# Nanobody replacements against a bacterial 2Fe-2S ferredoxin-type protein

The target is a bacterial 2Fe-2S ferredoxin-type domain-containing protein: MPIVTLMPSGRFIEVPSGTLLFDAACRAGLPVASSCSAEAVCGKCVMKIQSGMEKLSAPTEHEKRLLLRDKREASERISCMVRLYGDCTVSTSYW

The starting nanobody, numbered sequentially along its chain: QVQLVESGGGSVQAGGSLRLSCAASGVTDRIYLMGWFRQAPGKQREFVAAIIIRSGNTYYADSVKGRFTITRDNAKNTMYLQMDSLKPEDTAVYYCNAKAKLSSYTHEDYWGQGTQVTVSS

Predicted complex (target, then binder):
């Protein structure tokens, strides 16, 4: 089972392959910035991928447009649009 | 359970280097993350660096990135913090931390007693 490590808090969670990254963070008990409840609209649930980007679903064109619109860095993903298929480590400034 | 013992602290002049060690003993098979925190007098404890046991991937606070390097010797259950280009702002008690799994999403924290690092200008 994939393991998500959430930095800097250092929490983790084991989740089934294909789990939404947003859901993994919430199940680990950490706040995720969102006003849309993971409806892939607001682009507020951004996380920095510290490792394991290659284990995540590729960005859709919709995610790419939101990331570009908000001038996000290459390491950043919108967690409600990301499924994980292997181990990764993610961070936000407020964890 | 798990015992953590730090060593390697001391006093150096600004621009100098120190290497901290943290030896883990006891029931260590569920440790998934080891790291360093520090606390200066009158300040909150702050994250410094961490290493993911399974992958060896590392993470650094912005204030130390490029200057500090965390490593681990799997065979010895020992973690190291190489601190280069030290600044007076790095003066603090440095604590080793280990996080051990309890369930699929809960953990327990273990802390060392701390080792003093003093950087004089």
């Amino acid at each position: 089972m994939p393991i998500v490590t959430l930095m800097p808090s250092g929490r983790f969670i084991e989740v089934p392959s294909g789990t939404l990254l947003f859901d993994a963070a919430c199940r680990a008990g950490l706040p995720v910035a969102s006003s849309c409840s993971a409806e892939a609209v607001c682009g507020k649930c951004v996380m920095k991928i510290q490792s394991g980007m290659e284990k995540l679903s590729a960005p859709t064109e919709h995610e790419k447009r939101l990331l570009l619109r908000d001038k996000r860095e290459a390491s950043e993903r919108i967690s409600c649009m990301v499924r994980l298929y292997g181990d990764c480590t993610v961070s936000t400034s407020y964890w | 359970q798990v015992q953590l013992v730090e060593s390697g602290g001391g006093s150096v002049q600004a621009g100098g280097s120190l290497r901290l060690s943290c030896a883990a003993s006891g029931v260590t098979d569920r440790i998934y993350l080891m790291g360093w925190f520090r606390q200066a007098p009158g300040k909150q404890r702050e994250f410094v660096a961490a290493i993911i046991i399974r992958s060896g991937n590392t993470y650094y606070a912005d204030s130390v990135k490029g200057r500090f390097t965390i490593t681990r010797d799997n065979a010895k259950n020992t973690m190291y913090l190489q601190m280069d280009s030290l600044k007076p702002e790095d003066t603090a008690v440095y604590y080793c931390n280990a996080k051990a799994k309890l369930s699929s999403y809960t953990h327990e924290d273990y802390w060392g007693q701390g080792t003093q690092v003093t950087v004089s200008s």

All structures and outcomes here are computed predictions, not laboratory measurements.

Step 1. With A100V/Y105E, the predicted complex seems about as tightly bound as the starting one. Both replacements lie in the binder's CDR3 loop. Val100 only grazes the target's Phe12, where alanine had no steady contact. Glu105 keeps tyrosine's packing against the target's Ile13 and adds a salt bridge to its Arg27. Meanwhile, the binder's Tyr32 trades a hydrogen bond to the target's Gly10 backbone for one to Thr5, and the binder's Leu33 loses its packing. Gains and losses may cancel, and the starting design is kept.

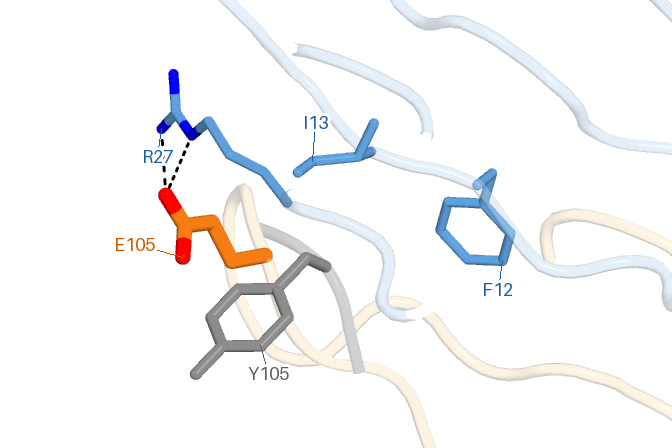
Y105E near the target's Phe12, Ile13 and Arg27, with the old side chain in gray, the new one in orange and target residues in blue. Only one of the repeated predictions is pictured each time, with dashes for its possible hydrogen bonds; the text goes by what most predictions agree on, which may be fewer bonds.

Step 2. Y32M/S104Y, against the best design so far, gives weaker predicted binding. In CDR1, Met32 still rests on the target's Phe12 but has no hydroxyl to maintain the hydrogen bond to Gly10. In CDR3, Tyr104 preserves the backbone hydrogen bond with the target's Glu14 and also reaches Met1. The missing hydroxyl is a plausible cause, though the two effects cannot be separated. Neither replacement is kept.

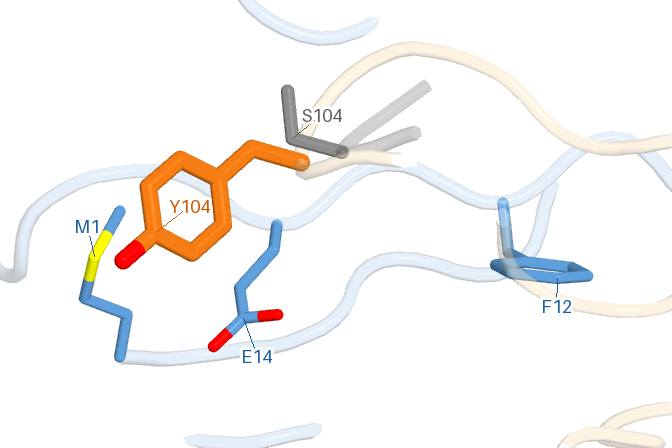
S104Y with the target's Met1, Phe12 and Glu14.

Step 3. Swapped into the best design so far, Y59D/S103L is predicted to impair binding severely. The binder's Tyr59, in CDR2, had packed against the target's Met7, Gln50 and Thr89 and hydrogen-bonded to Ser51 and Thr89, while its Ser103 had only brushed Phe12. The variant has no reliable placement on the target, so its contacts cannot be read. Short, charged aspartate seems a poor substitute for so well-connected a ring, but Leu103 may contribute too. Both are dropped.

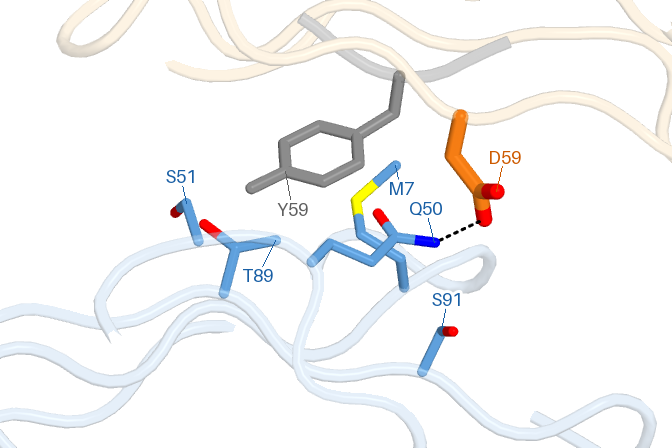
Y59D with the target's Met7, Gln50, Ser51, Thr89 and Ser91.

Step 4. With Y105E/H107Q, the modelled complex seems more tightly bound. In CDR3, Gln107 retains histidine's packing on the target's Arg11 and adds both packing and a backbone hydrogen bond at Phe12. A flexible amide is well suited to meeting a strand's backbone. Glu105 lies against the target's Ile13, this time without the salt bridge, and the binder's Tyr32 again moves to the target's Ile3 and Thr5. Comparison with step 1 points toward Gln107, although Val100 could have masked a benefit there. Both replacements are carried forward.

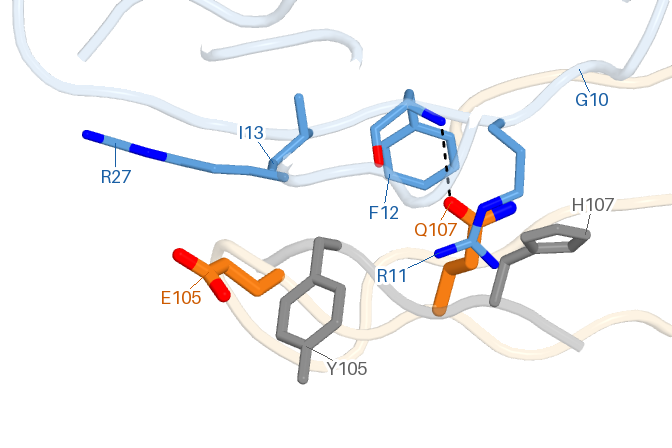
Y105E/H107Q with the target's Gly10, Arg11, Phe12, Ile13 and Arg27.

Step 5. K99H, compared with the best design so far, is predicted to bind much more weakly. At the base of CDR3, His99 packs on the target's Gly10 as lysine did, and even adds a hydrogen bond to its backbone. The only contact lost is between the binder's Asn57 and the target's Ser51, which hardly explains so large a drop. A rigid ring may fit poorly this close to the strand. Lys99 stays.

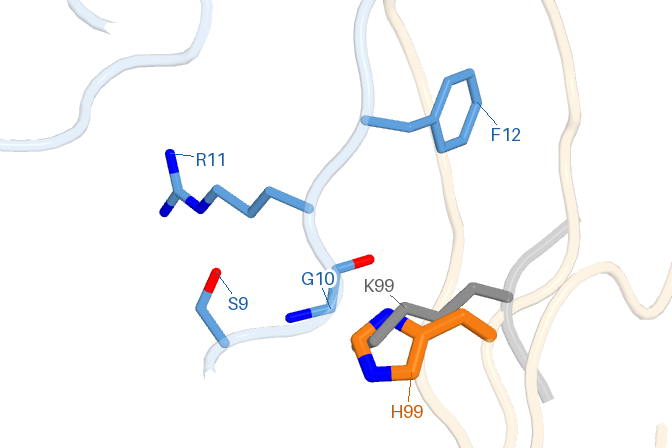
K99H with the target's Ser9, Gly10, Arg11 and Phe12.

Step 6. Introducing Y59L/Q107V sharply reduces predicted binding, and no dependable arrangement of the complex emerges. Leucine and valine can both pack, but neither side chain can form hydrogen bonds. The binder thus gives up the groups that linked Tyr59 to the target's Ser51 and Thr89, and Gln107 to the target's Phe12 backbone. Either loss could matter, and the pair is discarded.

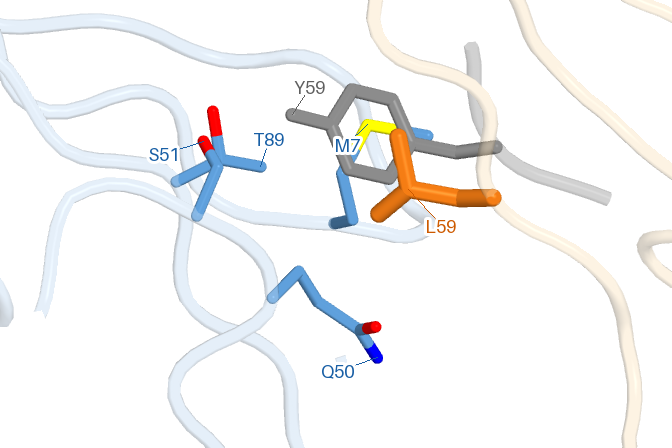
Y59L with the target's Met7, Gln50, Ser51 and Thr89.

Step 7. With Y32H/K99Y, the complex is predicted to be far more loosely bound, and its geometry is uncertain. The binder's Tyr32 had covered the target's Ile3, Thr5 and Phe12, with a hydrogen bond to Thr5, and histidine may be too short to do the same. Tyr99 puts another ring at the position beside the target's Gly10 where histidine fared badly. Neither is retained.

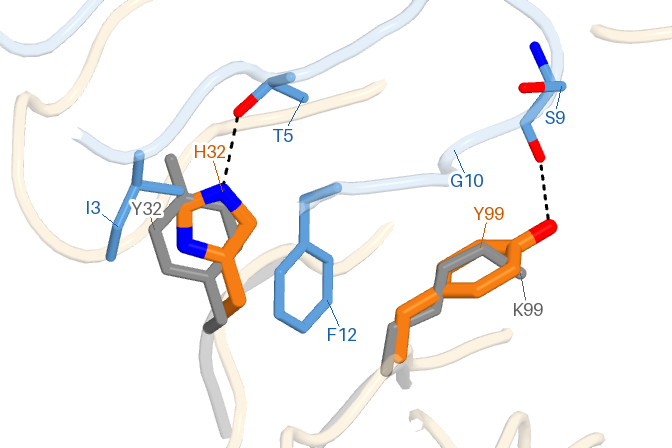
Y32H/K99Y with the target's Ile3, Thr5, Ser9, Gly10 and Phe12.

Step 8. L33I/S104H, set against the best design so far, gives stronger predicted binding. In CDR1, Ile33 packs on the target's Phe12 where leucine touched Gly10, giving it a broader hydrophobic partner. His104 keeps the backbone hydrogen bond with the target's Glu14, adds another hydrogen bond to that residue, and reaches Met1. Histidine can donate a hydrogen bond, which suits an acidic neighbor. The binder's Asn57 loses its bond to the target's Ser51 here too, so that bond appears dispensable. The credit is shared, and both replacements are carried forward.

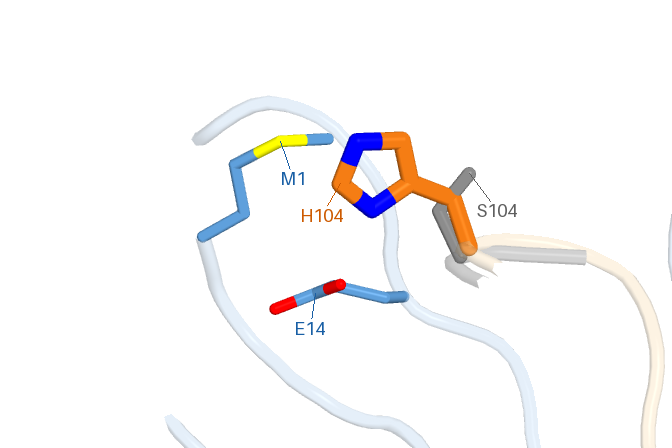
S104H with the target's Met1 and Glu14.

Step 9. Added to the best design so far, S55N/A100V weakens predicted binding. Position 55 in CDR2 has no steady target contact as either serine or asparagine, and position 100 just skims the target's Phe12 as either alanine or valine. The contacts do not explain the decline, and both replacements are left behind.

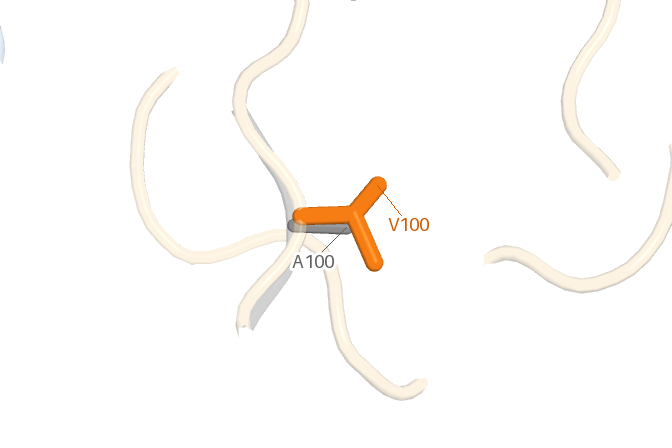
A100V, with no target residue close enough to be drawn.

Step 10. With Y59F/K99Y, the modelled complex seems far more loosely bound and has no trustworthy arrangement. Phenylalanine keeps the ring of the binder's Tyr59 but lacks the hydroxyl for hydrogen bonding to the target's Ser51 and Thr89. Alone, it would be a clean test of that hydroxyl. Here it comes with Tyr99, which may crowd the target's Gly10 and Phe12, so the cause stays open. Neither is kept.

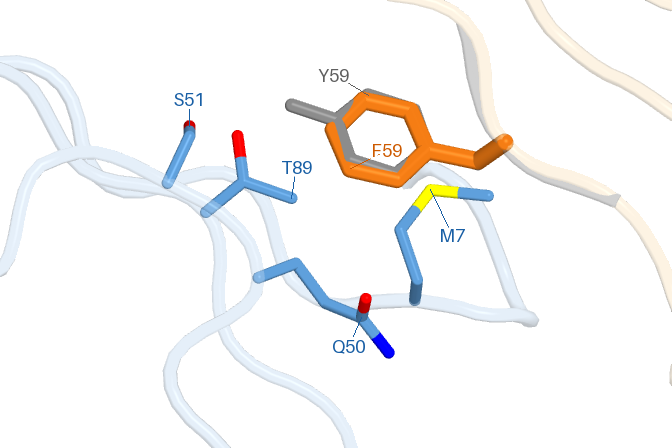
Y59F laid onto the earlier design's pose, with the target's Met7, Gln50, Ser51 and Thr89.

Step 11. Y32S/Y59K, relative to the best design so far, is much weaker in predicted binding and cannot be placed with confidence. Both of these binder tyrosines had combined packing with hydrogen bonding. Serine has a hydroxyl but little reach or surface to cover the target's Ile3 and Phe12, while lysine puts a flexible, charged chain where a ring lay against the target's Met7. The tyrosines stay.

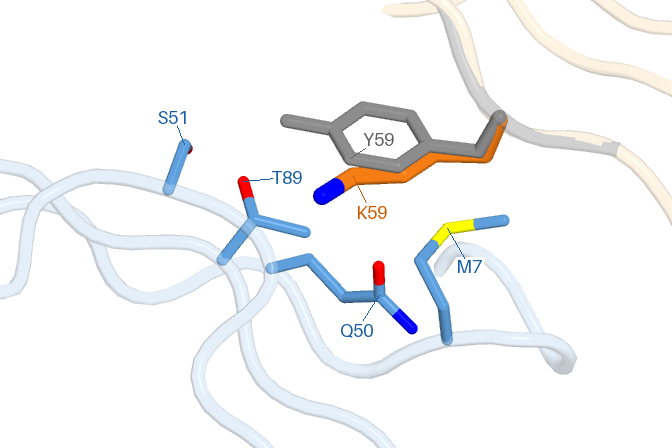
Y59K laid onto the earlier design's pose, with the target's Met7, Gln50, Ser51 and Thr89.

Step 12. Swapped in alone, Y32R greatly impairs predicted binding. Arg32 still touches the target's Phe12, but the packing on Ile3 and Thr5 and the hydrogen bond to Thr5 disappear. New contacts from the binder's Ile33 and Arg54 do not compensate. This single replacement isolates the value of Tyr32, and suggests that the largely uncharged patch prefers a hydroxyl-bearing ring to a long cation. Arginine is not adopted.

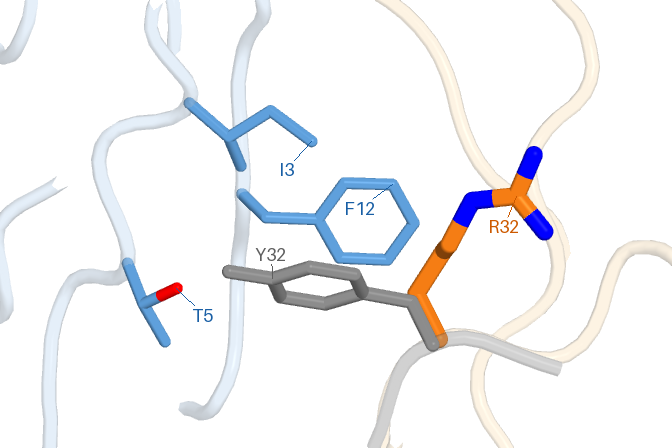
Y32R with the target's Ile3, Thr5 and Phe12.

Step 13. With T106E, the predicted complex seems more loosely bound. Neither threonine nor glutamate at this CDR3 position makes steady contact with the target. However, the binder's Tyr32 loses its packing and hydrogen bond at the target's Thr5, while the binder's Lys101 gains packing on Glu14. The effect is probably indirect, perhaps through loop shape, and Thr106 stays.

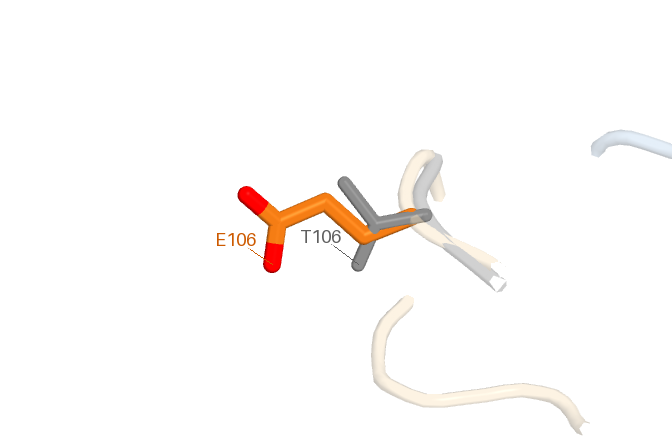
T106E, with no target residue near enough to be drawn.

Step 14. I33V/K99M, against the best design so far, gives much weaker predicted binding. Val33 and Met99 both touch the target's Phe12, but position 99 loses Gly10 and the binder shifts on the surface. Its Tyr32 leaves the target's Thr5 and picks up Glu14, and its framework residue Phe47 slides from the target's Pro8 to Ser9 and Gly10. Even modest changes in shape can apparently unseat the interface, though which replacement does so is unresolved. Both are dropped.

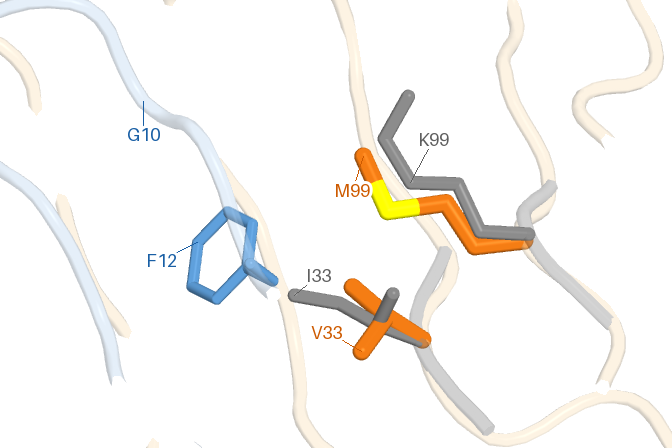
I33V/K99M with the target's Gly10 and Phe12, the old binder laid onto the new pose.

Step 15. Placed in the best design so far, which now includes Ile33 and His104, K99H again impairs predicted binding severely. His99 keeps lysine's packing on the target's Gly10 and Phe12 and hydrogen-bonds to the backbone of Ser9 and Gly10. Yet the binder's Tyr32 loses its hold on the target's Thr5. The ring may win its local bonds at the expense of the overall fit, and it is not kept.

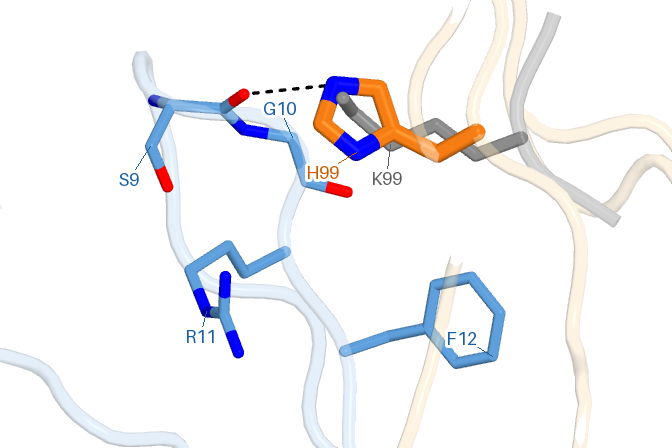
K99H beside the target's Ser9, Gly10, Arg11 and Phe12.

Step 16. With K99G, the modelled complex seems more tightly bound. Lysine had packed on the target's Gly10 and Phe12, whereas glycine makes only a glancing contact with Phe12. The gains appear nearby: the binder's Gln107 adds a hydrogen bond to the target's Gly10 backbone, and its Lys101 packs on Glu14. Removing the side chain may let CDR3 settle against the strand, which would also fit the poor results with histidine, tyrosine and methionine. Gly99 is carried forward.

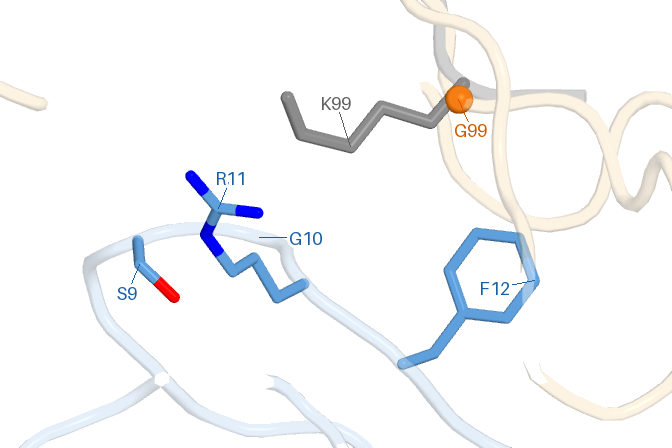
K99G with the target's Ser9, Gly10, Arg11 and Phe12.

Step 17. Y32R/G99L, compared with the best design so far, is predicted to bind far more weakly, with no reliable placement. Arginine removes the binder tyrosine that spanned the target's Ile3, Thr5 and Phe12, and leucine restores bulk near the target's Gly10 and Phe12. Since Y32R was very damaging alone, this step says little about leucine itself. Neither is retained.

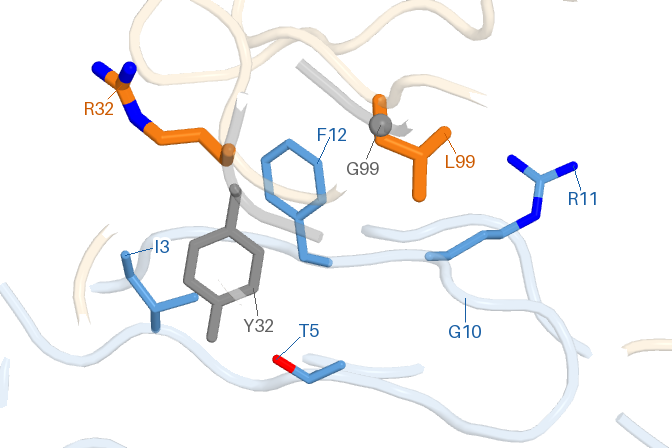
Y32R/G99L with the target's Ile3, Thr5, Gly10, Arg11 and Phe12.

The best design overall comes from step 16 and carries L33I/K99G/S104H/Y105E/H107Q. It is predicted to bind far better than the starting nanobody, with a confidently modelled interface.

Its sequence is: QVQLVESGGGSVQAGGSLRLSCAASGVTDRIYIMGWFRQAPGKQREFVAAIIIRSGNTYYADSVKGRFTITRDNAKNTMYLQMDSLKPEDTAVYYCNAGAKLSHETQEDYWGQGTQVTVSS

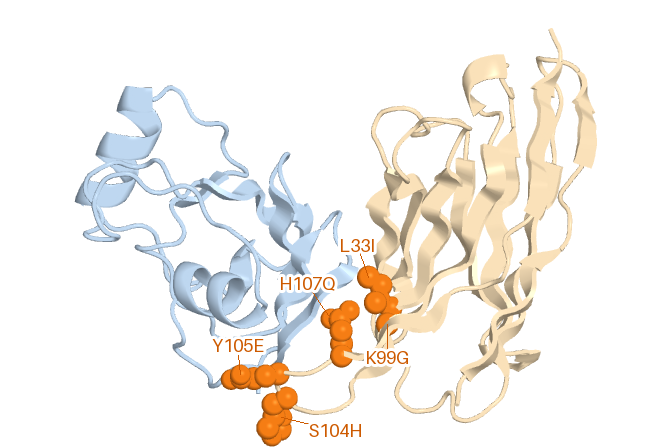
The whole final complex, with the target in pale blue, the binder in pale orange and the side chains that differ from the start as orange spheres.

The predictions favor a binder that holds this target's strands with two tyrosines, each combining packing with hydrogen bonding. Tyr32 covers the target's Ile3, Thr5 and Phe12, while Tyr59 engages its Met7, Gln50, Ser51 and Thr89. The evidence is firmer for Tyr32, because position 59 is never changed alone. Hydrophobic support comes from the binder's Ile33 on the target's Phe12, Phe47 on Met7 and Pro8, and Ile52 on Thr5.

Along the target's strand from Gly10 to Glu14, the predictions favor glycine at binder position 99 and polar side chains further along CDR3. Gln107 bonds to the backbone of Gly10 and Phe12, and His104 bonds to Glu14, although each arrives with a second replacement. Complementary charges complete the modelled interface, with the binder's Lys101, Glu105 and Arg54 paired with the target's Glu14, Arg27 and Asp87, respectively.

The predictions argue against replacing either tyrosine, putting a bulky side chain at position 99, or assuming that a residue without target contacts, such as Thr106, is free to change. An added hydrogen bond appears to help only when the rest of the binder still fits.